The surface this nanobody covers is a patch of β-strands edged by loops. The strands contribute mostly hydrophobic side chains, while the loops bring a mix of polar, charged and aromatic ones. The protein they belong to is a DUF2147 domain-containing protein from Cytophagales.

Here is the target: MLLLICSLFTYSLSPPAPQDIVGTWVNSEQNAHIEIYRDGDTYAGKIVWLKEPTNDQGEPWRDRNNPDESLQGRTIMGMPVLTGLRYDDGEYVDGTLYSAKQGGYADCDAELKSPDELELSISYSWLFSTTRTWTRL

And here is the starting nanobody: QVQLQESGGGLVQPGGSLRLSCAASGSLDDAIGVGWYRQVPGKERELVATITSKGIAVFADSARGRFTISRGNAKNTVYLQMNNLKPEDTAVYYCWSLRAELFPDETWGQGTQVTVSS

Residues are numbered sequentially along each chain, not by an antibody scheme. Every structure and every effect on binding that we discuss is computed, and none has been measured.

Trial 1 makes three substitutions in the binder: T50R, E101M and D105L. T50, in CDR2, only grazes the target's F128, and D105, in CDR3, grazes its K101. E101, also in CDR3, hydrogen-bonds to the target's N27, S28 and W134 and rests against R132, close to the like charge of E29. The variant is predicted to underperform the starting design, and it has no reliable placement on the target. Methionine cannot reproduce a carboxylate's hydrogen bonds, but any of the three changes could be responsible.

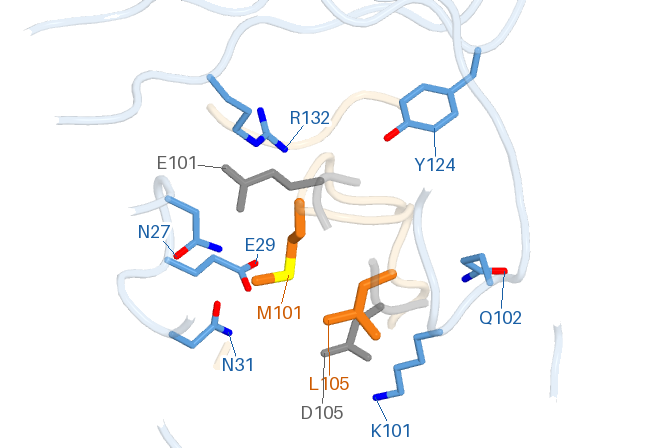
E101M and D105L, laid onto the earlier pose near the target's N27, E29, K101 and R132, with old side chains in gray, new ones in orange and target residues in blue. Here and below, any dashes link polar atoms that lie close in one sampled model; a bond that most other predictions lack is treated as absent in the text.

Trial 2 tries E101R alone, reversing the charge of the residue that bonds to the target's N27, S28 and W134 and sits near E29. By prediction, this variant probably binds worse, and no convincing complex emerges. You might expect arginine to pair with E29, but the target's R132 is also next door, and arginine's side chain cannot accept hydrogen bonds as glutamate's does.

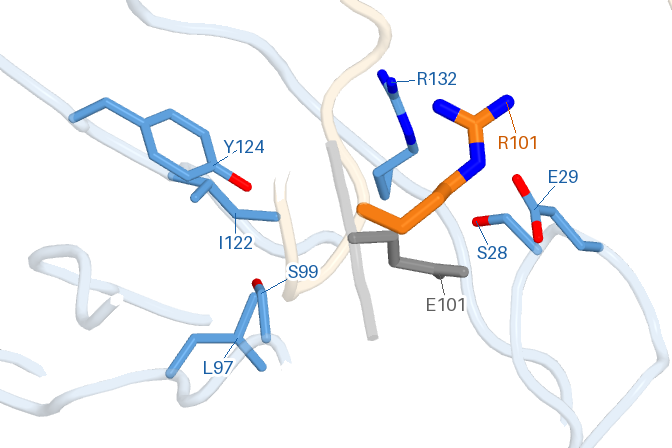
E101R, laid onto the earlier pose beside the target's S28, E29, Y124 and R132.

Trial 3, E101G, removes that same hydrogen-bonding side chain altogether. With glycine, the binder may well hold the target less tightly, the prediction says, and its position becomes uncertain. Any repulsion from the target's E29 is gone, so we can infer that the glutamate gives more than it costs.

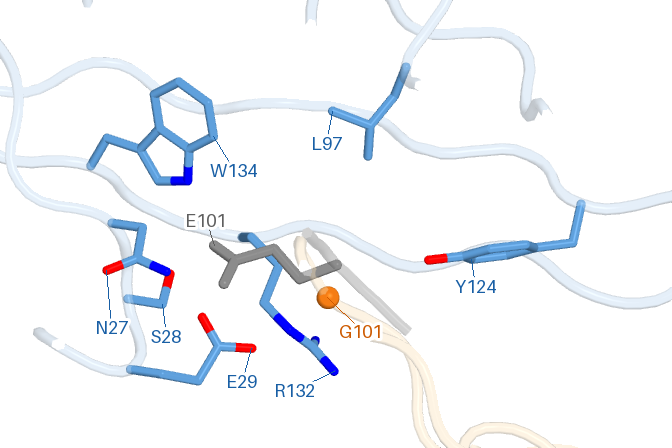
E101G among the target's N27, S28, E29, R132 and W134.

Trial 4 combines D30E, E101K and L102Y. The binder's D30, in CDR1, lies against the target's R132 and bonds to it through the backbone. E101 holds the polar network we have just seen, and its CDR3 neighbor L102 nestles among the target's N27, I34, V81, L97 and W134. The predicted affinity trails that of the starting design, with no dependable pose. Lysine may repeat arginine's problem, and tyrosine may crowd the leucine's pocket, but we cannot separate the effects.

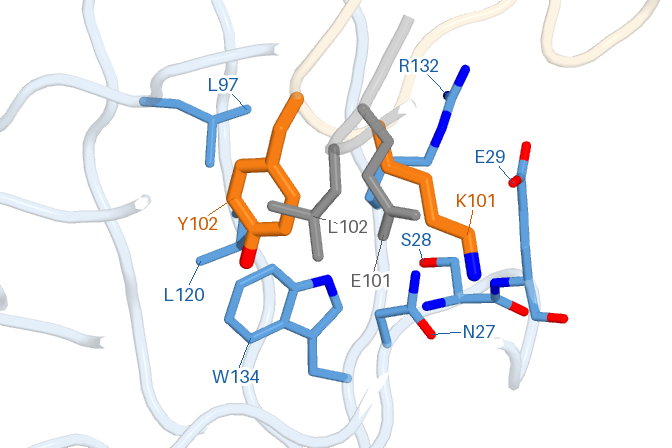
L102Y and E101K, laid onto the earlier pose near the target's N27, E29, L97, R132 and W134.

Trial 5 is L98V, at a CDR3 residue that just brushes the target's Q102. The calculation estimates that binding diminishes, and it cannot settle on a complex. So slight a contact does not explain this. Perhaps the β-branched valine alters the shape of CDR3.

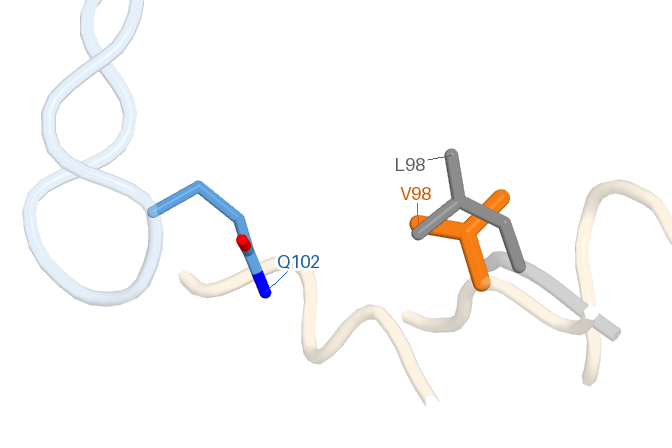
L98V and the target's Q102.

Trial 6, G33L, adds a side chain to a CDR1 glycine that is only marginally in contact with the target's F128. Against the starting design, it is predicted to fall short, and it finds no trustworthy pose. Leucine beside phenylalanine sounds attractive, but there may simply be no room.

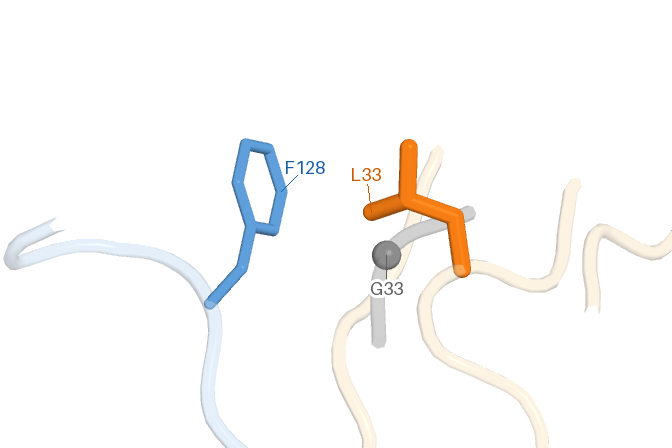
G33L next to the target's F128.

Trial 7 turns to CDR2 with I56Y, where the isoleucine leans on the target's L127. The modelled variant probably binds more weakly, and how it would dock is unclear. A compact aliphatic side chain may suit L127 better than a long ring with a hydroxyl, though that is a guess.

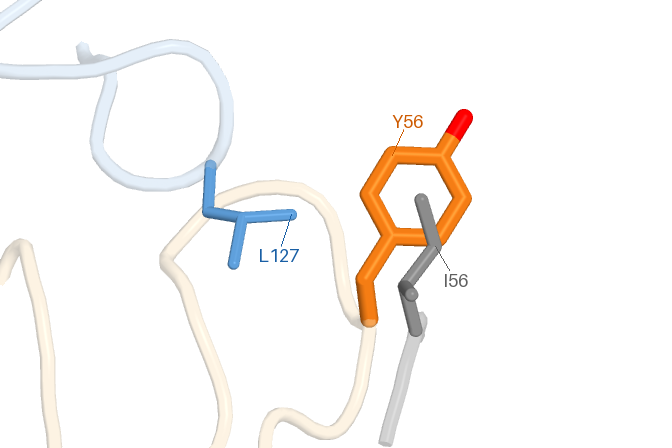
I56Y next to the target's L127.

Trial 8 is G33K, again at the glycine on the fringe of the target's F128. With lysine, the computed binder may well grip less firmly, and it too lacks a credible pose. A greasy side chain and a charged one have now fared alike, which suggests that the position needs glycine's small size or its backbone freedom.

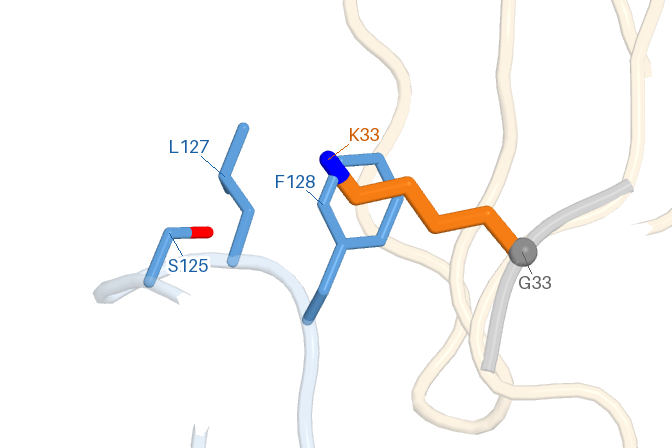
G33K, laid onto the earlier pose near the target's S125, L127 and F128.

Trial 9 is E101P. Besides its side-chain bonds, the binder's E101 makes a backbone hydrogen bond to the target's S99. The expected affinity falls below that of the starting design, and the binding geometry is unresolved. Proline lacks a carboxylate and also constrains the loop, and either could matter.

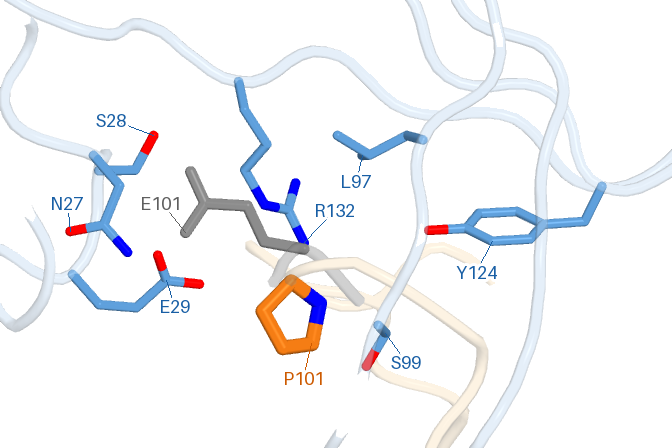
E101P among the target's N27, S28, E29, S99 and R132.

Trial 10 is P104L, at a CDR3 proline lying against the target's S99, K101 and Q102. The calculation estimates that this boosts binding, so it is carried forward as the best design so far. The binder's L104 still contacts the target's Q102 and now makes backbone-to-backbone hydrogen bonds with the target's A100 and Q102, although the binder's F103 loses touch with the target's L50. Replacing proline frees a backbone NH and relaxes the chain, which plausibly lets the two loops pair.

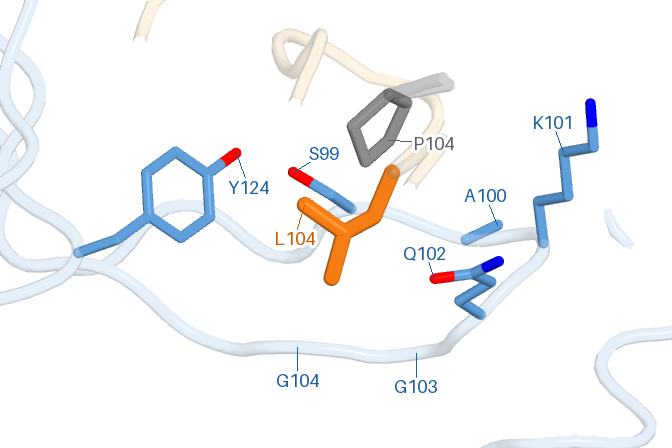
P104L alongside the target's S99, A100, K101 and Q102.

Trial 11 makes L102R in this new design. The binder's leucine is tucked against the target's N27, I34, V81 and W134, and its backbone bonds to that of the target's A100. The variant is predicted to underperform the best design so far by a wide margin, with no believable complex. The likely reason is the cost of burying a long, charged side chain in a largely hydrophobic pocket.

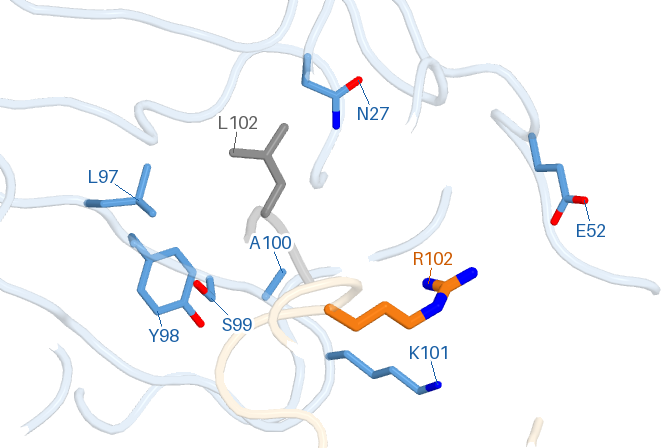
L102R, laid onto the earlier pose near the target's N27, L97, S99 and A100.

Trial 12 changes three CDR3 residues: A100S, L104Q and D105E. The binder's A100 rests on the target's Y124, L104 pairs with the backbone of the target's A100 and Q102, and D105 now forms a salt bridge with the target's K101. Going by the prediction, this variant probably binds worse. The new serine hydrogen-bonds to the target's E29 instead of resting on Y124. The glutamine keeps the backbone bond to the target's Q102 and picks up S99 and Y124, but drops the bond to A100. The longer glutamate hardly reaches the target's K101. The lost salt bridge and backbone bond may outweigh the gains, though no single substitution can be blamed.

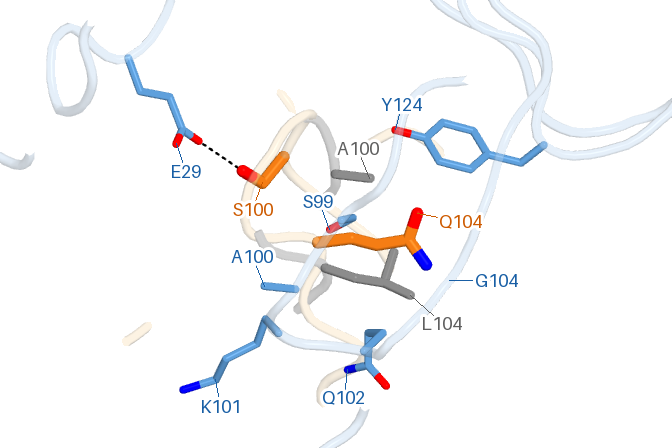
L104Q and A100S near the target's E29, S99, Q102 and Y124.

Trial 13 brings together D30G, T52N and E101D. The binder's D30 bonds through its backbone to the target's R132, T52 in CDR2 scarcely meets L127, and E101 still bonds to N27, S28 and W134. With these changes, the binder may well hold on more tightly, according to the prediction, and all three are kept. G30 preserves the backbone bond, and N52 lies against the target's L127 and hydrogen-bonds to its backbone. D101 retains the bonds to the target's N27 and W134 and engages the backbone of S28 and E29. The binder's V58 also reaches the target's W126, and L102 reaches I47 while moving its backbone bond from the target's A100 to S99. The shorter acid seems to preserve the network while asparagine adds an anchor, but the credit belongs to the set.

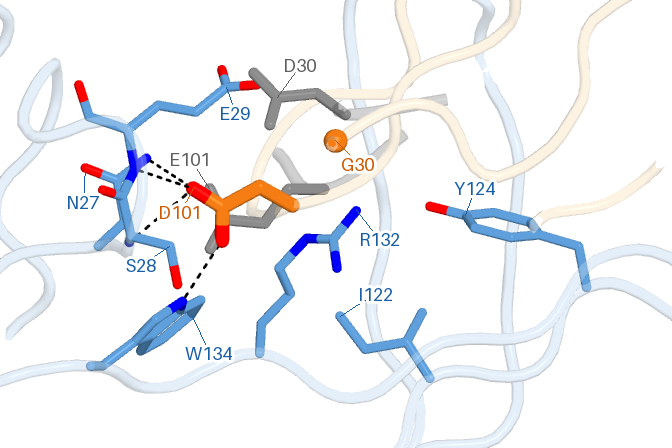
E101D and D30G with the target's N27, S28, E29, R132 and W134.

Trial 14 combines G33R, D101N and L104E. The binder's G33 skims the target's F128, D101 bonds to N27, W134 and the backbone of S28 and E29, and L104 contacts Q102 and Y124. The predicted affinity lags far behind that of the best design so far, and no clear pose is found. Arginine fits the earlier pattern of poorly tolerated bulk at position 33. Losing the charge at 101 or adding one at 104 may also hurt, but neither is tested alone.

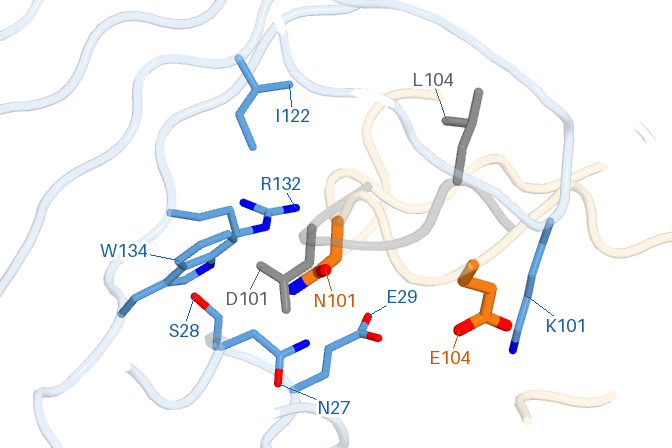
D101N and L104E, laid onto the earlier pose near the target's N27, E29, K101 and R132.

Trial 15 is S53N, in CDR2. This serine began with a hydrogen bond to the backbone of the target's S129, but in the best design so far it makes only faint contact. The calculation estimates that the substitution strengthens binding, and it is kept. N53 restores the bond, and the binder's N52 now also lies against the target's F128. The longer amide probably spans a gap that serine no longer bridges.

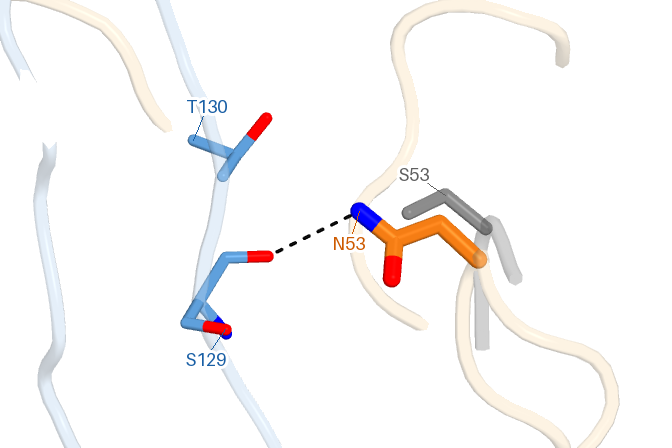
S53N beside the target's S129 and T130.

That makes this the best design overall. It carries D30G, T52N, S53N, E101D and P104L, has a confidently modelled interface, and is predicted to bind far better than the start.

Its sequence is: QVQLQESGGGLVQPGGSLRLSCAASGSLDGAIGVGWYRQVPGKERELVATINNKGIAVFADSARGRFTISRGNAKNTVYLQMNNLKPEDTAVYYCWSLRADLFLDETWGQGTQVTVSS

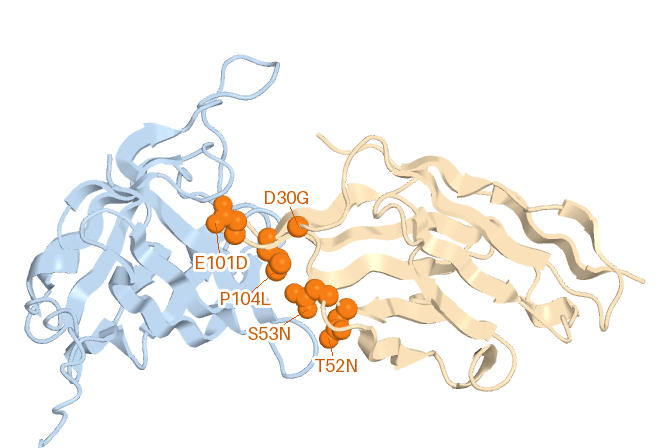
The whole final complex, with the target in pale blue, the binder in pale orange and the side chains that differ from the start as orange spheres.

So what does this target want from a binder? The predictions favor an interface centered on CDR3. They favor an acid at binder position 101, bonding to the target's N27 and W134 despite the nearby E29, with aspartate in the best design. They favor leucine at 102, against the target's I34, I47, V81 and W134, while the untested F103 covers the neighboring I47, L50 and I76. At 104, leucine is preferred to proline, apparently for its freedom to pair with the target's backbone, and the binder's D105 supplies a salt bridge to the target's K101.

Along the target's stretch from Y124 to T130, the favored design places asparagines at binder positions 52 and 53 to bond with the backbone, and aliphatic side chains at 32, 56 and 58 to meet the hydrophobic residues. The predictions argue against removing the acid at 101, putting a positive charge at 102, adding bulk at 33, and using tyrosine at 56 or valine at 98. As positions 33 and 98 suggest, a residue with hardly any contact is not necessarily free to change.